User: The target is transglutaminase 4, the prostate transglutaminase, and the binder is a 64-residue minibinder.

Target sequence: MDSRNGSPEERKVMAKASGKPSDDKLNSRTLNNSLQISVLQNSLELGAPIYLTITLKRKTATPQNVNISCSLNLQTYTGNKKTNLGVIQKTVQIHGQESRVFLTMDASYYIYKLGMVDDEMVIGGFIIAEIVDSGERVATDTTLCFLYSAFSVEMPSTGKVKQPLVITSKFTNTLPIPLTNIKFSVESLGLANMKSWEQETVPPGKTITFQMECTPVKAGPQKFIVKFISRQVKEVHAEKVVLISK

Starting binder: GREARRRDLMAQYHATHKRILRARRNKRKAKAAGDRERYAKYYRMYVSFNDQKQALLAELAPAL

Predicted starting complex, target first:
Amino acid sequence: MDSRNGSPEERKVMAKASGKPSDDKLNSRTLNNSLQISVLQNSLELGAPIYLTITLKRKTATPQNVNISCSLNLQTYTGNKKTNLGVIQKTVQIHGQESRVFLTMDASYYIYKLGMVDDEMVIGGFIIAEIVDSGERVATDTTLCFLYSAFSVEMPSTGKVKQPLVITSKFTNTLPIPLTNIKFSVESLGLANMKSWEQETVPPGKTITFQMECTPVKAGPQKFIVKFISRQVKEVHAEKVVLISK
Amino acid sequence: GREARRRDLMAQYHATHKRILRARRNKRKAKAAGDRERYAKYYRMYVSFNDQKQALLAELAPAL
């Protein structure tokens, strides 16, 4: 699964096609900040603590004190509903032209709030860094989309048109909260219709195995996408290419 | 005034953020479907909106 912002080749092609100035070495008049800030993370394994690596870059290496403020929210992806998780504040002395500052927040801050809103949720982070001596400020943000690696899918590598394929989905609810309103679905261009199945609530700690049948109608290499949807967790899926013979 | 400018920048930031999330979701769906043309389209949008967001953050930081 690709939790990053595309492959290196895709980023290179898109940057060239767009004429993107943010990655180019523009003349300094348009990128004239002495301090630059970025955040490495854009995803979070569901149930894990929030970990952020703040990268600060400067043109000089003189030691400087920096105030860092990070506000974290659990929010819908449209931002129309937000719950504040708290603010992390830290003063650090940075050395060299590149420095990293590590921030963390325990999973208990967000985990029990999942499912309070029936919509896709993300962790939003808004970070401000201020050089103490000069008052120079920079800001950045991150959006952490949830991953759930406990979900896996097994399918045969091959199949035949008009013969059922059996898909086995297995996962353990490793979270301290139940998963409710569960639906599995299977999609593929090689199927006449999407198929879906509902599942009973899965309590904390329970492992379930669920078998699904689908019958391909097209030959060739066919991608099958199996999705898991619940009130607490959206956007979980697994995929596999199956070679379908006639 | 200053507060009105900050409020306007924050509104633009939120609108841009929403577009980024939509583009990210659509990019992921296009990749899953094997639709290279749509993937490239949404990838370009995702990059463009992220550039706009960074410009907005640069204007916001001094006002925060």
């Amino acid at each position: 699964m690709d939790s990053r912002n595309g492959s290196p080749e895709e980023r290179k092609v898109m940057a060239k096609a767009s004429g993107k100035p943010s990655d180019d070495k523009l003349n300094s008049r348009t990128l004239n900040n002495s301090l630059q800030i970025s955040v490495l993370q854009n995803s979070l394994e569901l149930g894990a603590p929030i970990y952020l690596t703040i990268t600060l870059k400067r043109k000089t290496a003189t030691p400087q004190n920096v105030n860092i403020s990070c506000s974290l929210n659990l929010q819908t992806y449209t931002g129309n509903k937000k719950t504040n998780l708290g603010v992390i504040q830290k003063t650090v002395q940075i050395h060299g032209q590149e420095s990293r500052v590590f921030l963390t927040m325990d999973a208990s801050y967000y985990i029990y709030k999942l499912g309070m809103v029936d919509d896709e949720m993300v962790i939003g982070g808004f970070i401000i860094a201020e050089i103490v001596d000069s008052g120079e400020r920079v800001a950045t943000d991150t959006t952490l989309c949830f991953l759930y690696s406990a979900f896996s899918v097994e399918m045969p590598s091959t199949g035949k048109v008009k013969q059922p394929l059996v898909i086995t989905s297995k996962f353990t609810n490793t979270l301290p909260i139940p998963l409710t309103n569960i639906k599995f679905s299977v999609e593929s261009l090689g199927l006449a219709n999407m198929k879906s199945w509902e599942q009973e609530t899965v309590p904390p700690g329970k492992t379930i195995t669920f078998q699904m049948e689908c019958t391909p109608v097209k030959a060739g290499p066919q991608k099958f996408i199996v999705k898991f949807i619940s009130r607490q967790v959206k956007e979980v899926h697994a995929e596999k290419v199956v070679l379908i013979s006639k | 005034g200053r507060e009105a400018r900050r409020r306007d920048l924050m509104a633009q930031y939120h609108a841009t953020h929403k577009r980024i999330l939509r583009a990210r979701r659509n990019k992921r769906k296009a990749k899953a479907a094997g639709d290279r043309e749509r993937y490239a389209k949404y990838y370009r949008m995702y990059v463009s909106f992220n550039d706009q967001k960074q410009a907005l953050l640069a204007e916001l930081a001094p006002a925060l």

Where does the binder sit?

Advisor: Its two helices lie against a set of target strands and nearby loops. Helix 1 reaches target Y77, T143 and C145, while helix 2 and the tail cover F126, I128 and the stretch from R137 to D141. All structures and effects here are computed, by comparing predicted interfaces, and none is measured.

User: What does R24L do?

Advisor: Binder R24, in helix 1, rests against target C145 and hydrogen-bonds to the backbone of N42. With leucine, the modelled interface improves greatly, and this mutant becomes the working design. L24 nestles among target Y77, T143 and C145, a patch that probably favors a compact hydrophobic side chain. The binder also shifts, bringing its A32 against target H237 and breaking the hydrogen bond from its H17 to target T143.

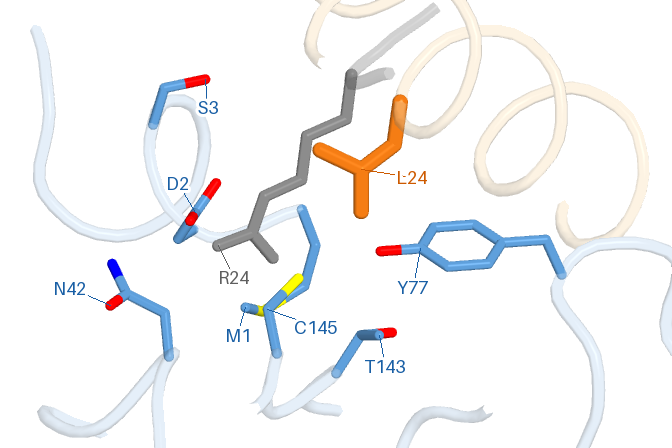
R24L is shown with the old side chain in gray, the new one in orange, and target residues including N42, Y77, T143 and C145 in blue. The close-ups each come from a single predicted structure, whose polar contacts are dashed; the text follows the consensus of the predictions, so the two can differ.

User: How about P62K, late in helix 2?

Advisor: The proline only grazes target R137. This swap is predicted to impair binding, so P62 stays. The lysine finds no lasting partner, and the binder moves, its H14 gaining a hydrogen bond to target K82 while its R28 leaves target C145. A positive charge near R137 may be unfavorable.

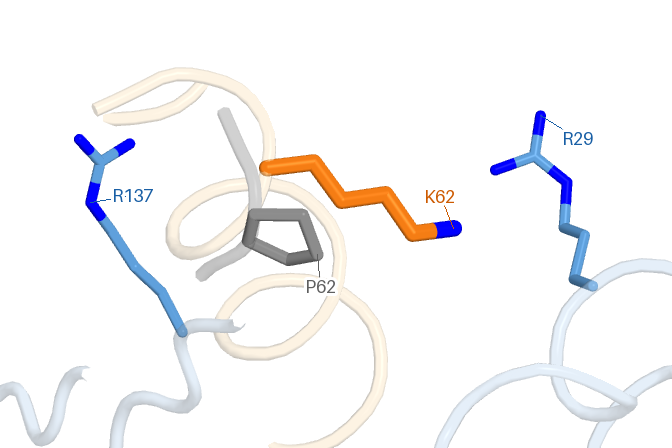
P62K is shown with target R29 and R137.

User: And D51K/L57V together?

Advisor: Both are in helix 2, where D51 now has no stable contact and L57 lies against target F126, A139 and T140. The modelled interface deteriorates sharply, and the pair is dropped. The mutant cannot be placed reliably on the target. Valine is shorter than leucine and less suited to a helix, but the charge reversal at 51 could also be responsible.

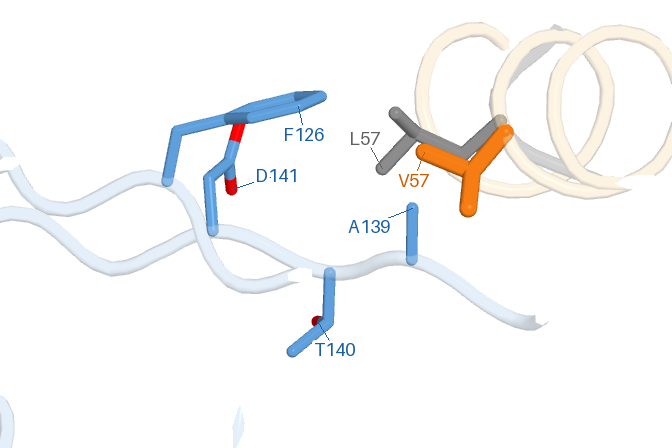
L57V is overlaid on the earlier design's pose, beside target F126, A139, T140 and D141.

User: What happens with L24H?

Advisor: Binder L24 touches target Y77, T143 and C145. Histidine is predicted to impair binding severely, so leucine remains. H24 keeps contact with Y77 and hydrogen-bonds to it, but loses T143 and C145. As the pose changes, binder L21, R28 and A32 part from target T143, C145 and H237, respectively. Together with the arginine result, this suggests that nonpolar packing matters more here than a hydrogen bond.

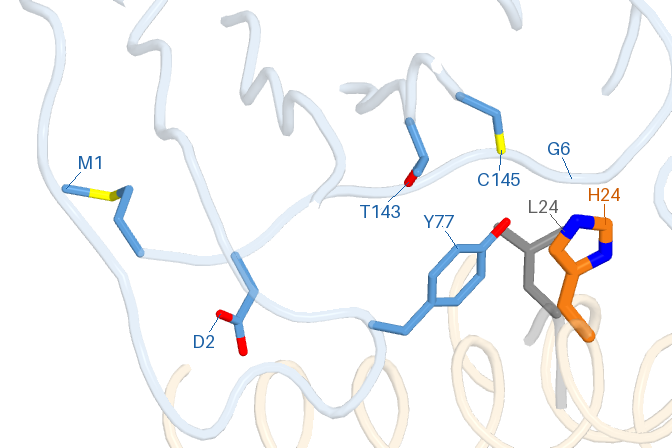
L24H appears with target Y77, T143 and C145.

User: What about D51E?

Advisor: Binder D51 has no consistent partner on the target. The modelled interface improves with glutamate, which joins the working design. The pose shifts, but E51 has no consistent partner either, so the contacts do not explain the gain. Glutamate's greater preference for helices is one possibility.

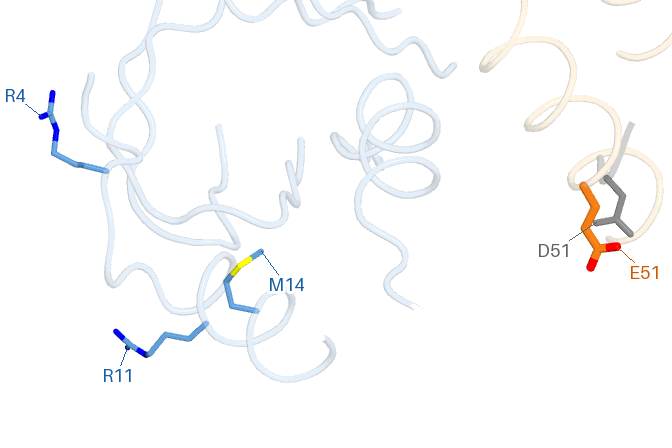
D51E is shown with target R4, R11 and M14.

User: How does R28M/L57Q fare?

Advisor: Binder R28, in helix 1, leans on target C145, and binder L57 covers target F126, A139 and T140. The pair is predicted to impair binding heavily and is set aside. No dependable pose emerges. A polar glutamine beside the F126 ring is a plausible cause, though the two swaps cannot be separated.

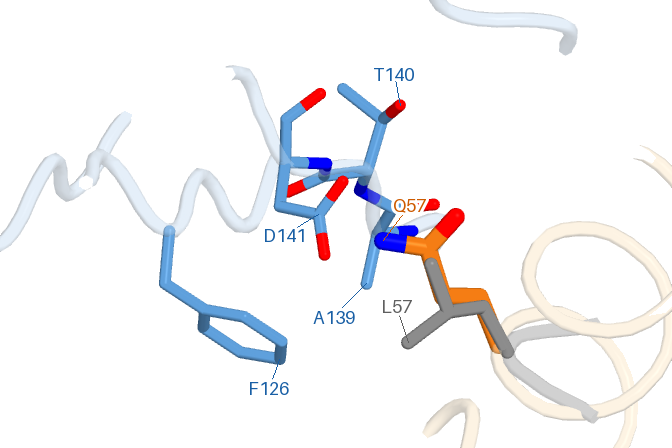
L57Q is superimposed on the earlier design's pose, with target F126, A139, T140 and D141.

User: What is the effect of A61D?

Advisor: This helix 2 alanine sits against target R137 and V138. With aspartate, the modelled interface deteriorates badly, and the swap is not kept. The binder's placement becomes uncertain. Although R137 offers an opposite charge, there may be too little room against the strand for a larger, charged group.

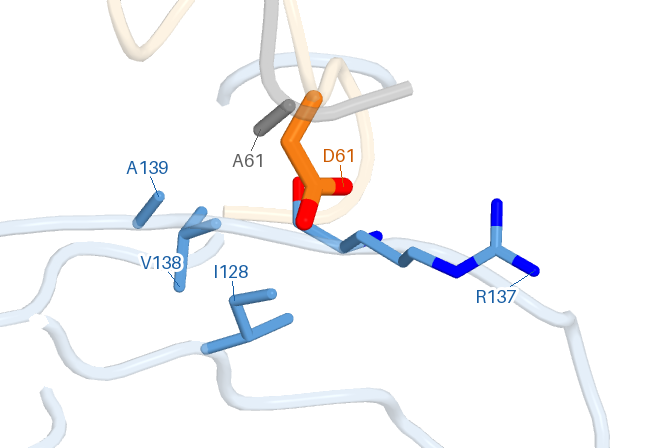
A61D is laid onto the earlier design's pose, near target I128, R137, V138 and A139.

User: And A61G/A63L?

Advisor: Binder A61 meets target R137 and V138, whereas A63, at the end of helix 2, makes no regular contact. This mutant is predicted to improve binding and becomes the working design. G61 just brushes target R137, V138 and A139, L63 gains no partner, and binder L24 loses its contact with target T143. These contacts offer no clear explanation, and neither swap can be credited alone.

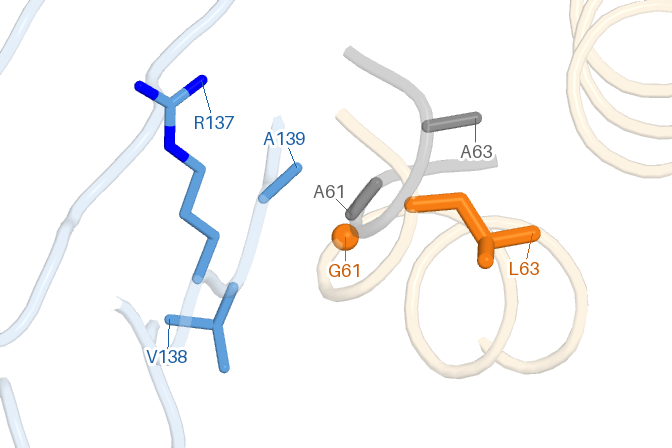
A61G/A63L is shown with target R137, V138 and A139.

User: What does L57Y do?

Advisor: Binder L57 still lies over target F126, A139 and T140. Tyrosine is predicted to impair binding greatly, so leucine is retained. The prediction gives no trustworthy pose, and the ring is probably too bulky for this spot. Since this swap comes alone, it shows that position 57 itself is sensitive.

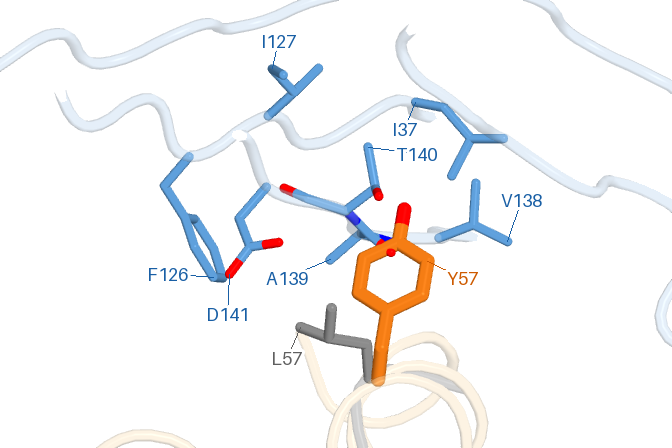
L57Y is placed on the earlier design's pose, among target residues including F126, A139, T140 and D141.

User: How about I20M, in helix 1?

Advisor: The isoleucine has no persistent contact with the target. Here the modelled interface improves, and M20 is carried forward. Methionine only skims target T143, but the binder resettles. Its R28 gains a salt bridge to target E120 and a hydrogen bond to the F146 backbone, and its Q54 gains a hydrogen bond to target T140. The benefit may therefore come indirectly, through the altered pose.

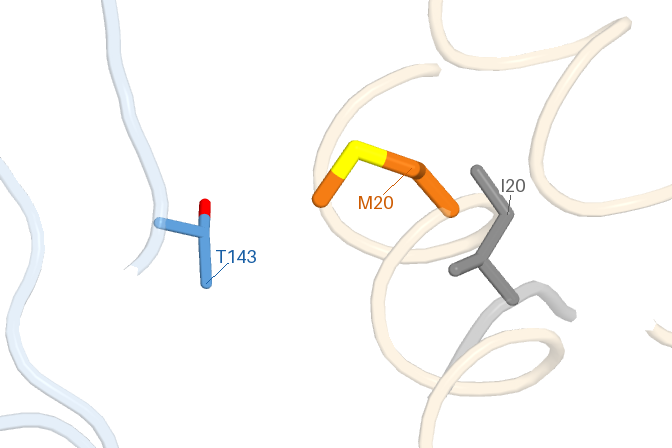
I20M appears beside target T143.

User: What comes of Q12R/G61A?

Advisor: Binder Q12, in helix 1, lightly touches target A17, and binder G61 brushes target R137 through A139. Predicted binding is about the same, so the working design stands. R12 has no stable partner, A61 sits more fully against the strand, and binder R28 loses its salt bridge as the pose shifts. Unless the swaps offset each other, position 61 seems to accept either small residue.

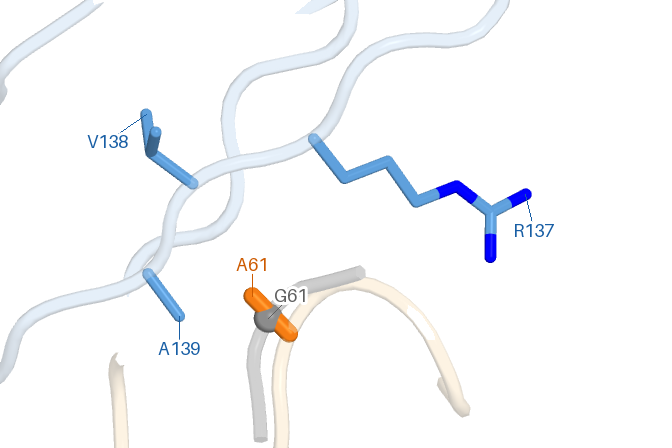
G61A is shown with target R137, V138 and A139.

User: And A32Q?

Advisor: Binder A32, in helix 1, contacts target H237. The modelled interface is essentially no better or worse, and alanine stays. Glutamine reaches target K227 as well as H237, while in the shifted pose binder R28 loses its hydrogen bond to target F146. The gain and loss may cancel, or both may matter little.

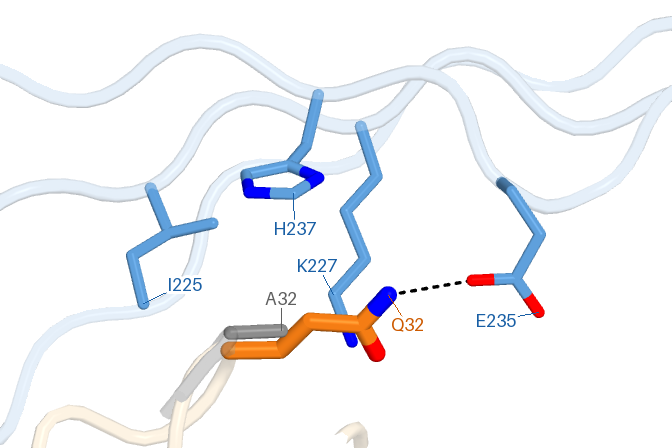
A32Q is drawn with target I225, K227, E235 and H237.

User: What about Q54Y/L64K?

Advisor: Binder Q54, in helix 2, hydrogen-bonds to target T140 and D141. The binder's terminal L64 rests on target F126 and I128, with a backbone hydrogen bond to R137. The modelled interface deteriorates steeply, and neither swap is kept. With no reliable pose, the cause is open: tyrosine may disrupt the polar contacts, lysine may put a charge on a hydrophobic patch, or both.

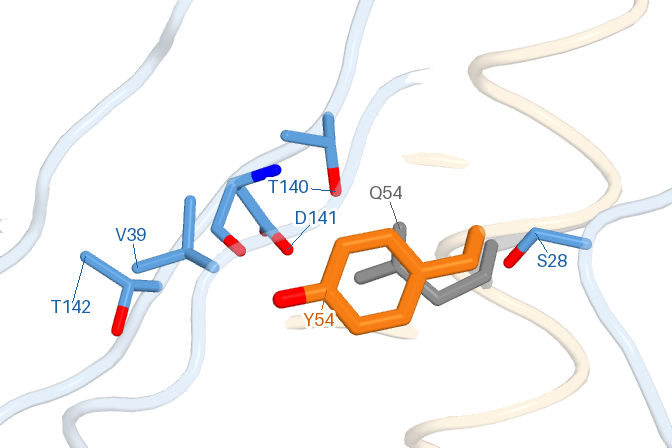
Q54Y is overlaid on the earlier design's pose, near target T140, D141 and T142.

User: How does R2M fare?

Advisor: Binder R2, at the start of helix 1, has no regular target partner. Predicted binding hardly changes, and the swap is left out. Methionine finds no partner either, which probably explains the indifference. A shift in pose brings binder P62 against target N32 and breaks the salt bridge between binder R28 and target E120.

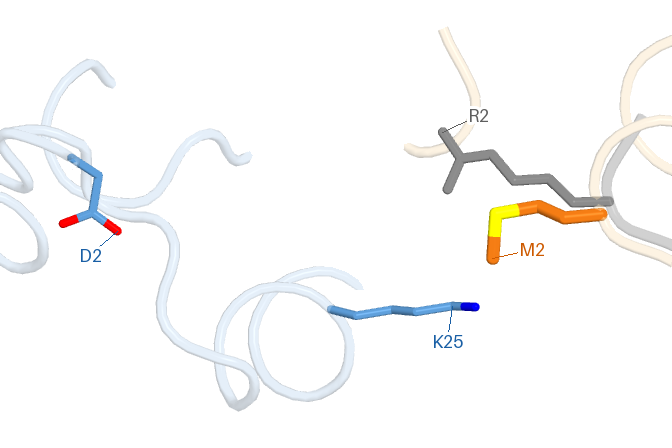
R2M is shown with target D2 and K25.

User: What happens with R28L/L64V?

Advisor: Binder R28 hydrogen-bonds to target Y77 and the F146 backbone, pairs with E120 and touches C145. Binder L64 covers target F126 and I128 and has its backbone bond to R137. Predicted binding stays roughly level, leaving the working design as it is. In the shifted pose, L28 only grazes Y77 and C145, while V64 loses F126 but keeps I128 and the R137 bond. The arginine's polar network thus appears dispensable, at least alongside valine at 64.

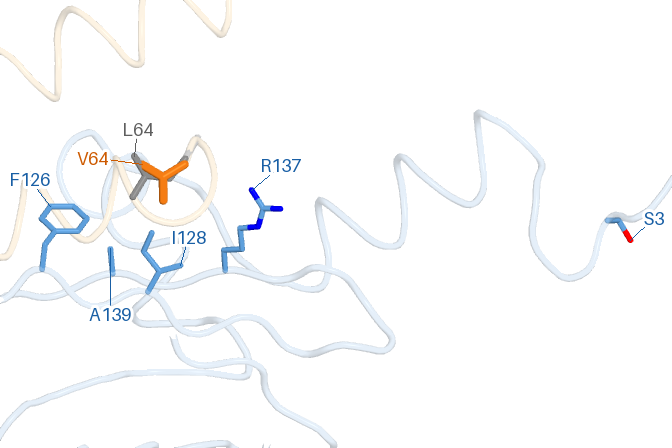
L64V appears with target F126, I128, R137 and A139.

User: Which design ranks highest overall?

Advisor: It is the one carrying I20M/R24L/D51E/A61G/A63L, a combination predicted to improve binding greatly over the start, with a confidently modelled interface.

Its sequence: GREARRRDLMAQYHATHKRMLRALRNKRKAKAAGDRERYAKYYRMYVSFNEQKQALLAELGPLL

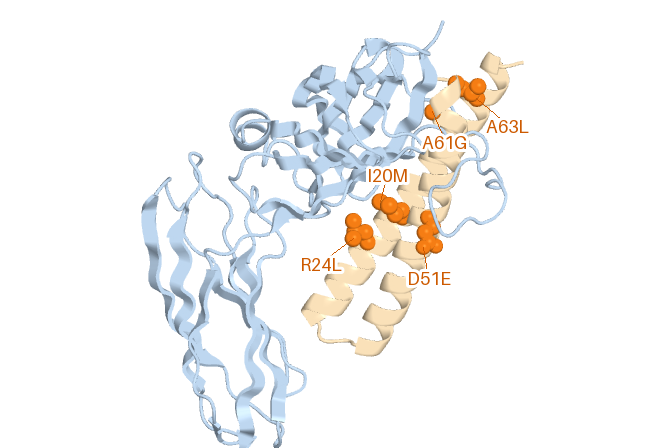
The whole final complex shows the target in pale blue and the binder in pale orange, with side chains that differ from the start as orange spheres.

User: What does this target want from a binder?

Advisor: The predictions favor hydrophobic cover of two patches. Around target Y77 and C145, binder L21 and L24 supply it, and leucine at 24 is strongly preferred to arginine or histidine. Around target F126 and I128, it comes from binder Y13, L57 and L64. Leucine is the favored residue at 57, while 64 also seems to tolerate valine.

Polar contacts accompany this packing, with binder Y13, K53 and Q54 all engaging target D141, though no mutant isolates their contributions. The predictions also favor methionine at 20, glutamate at 51 and a small residue, glycine or alanine, at 61. Binder positions 2, 12, 28 and 32 look more permissive.

The swaps to avoid are L24H, L57Y, A61D and, less severely, P62K. D51K/L57V, R28M/L57Q and Q54Y/L64K are strongly disfavored as pairs, and each replaces a leucine next to target F126, which suggests keeping that patch covered by well-fitting nonpolar side chains.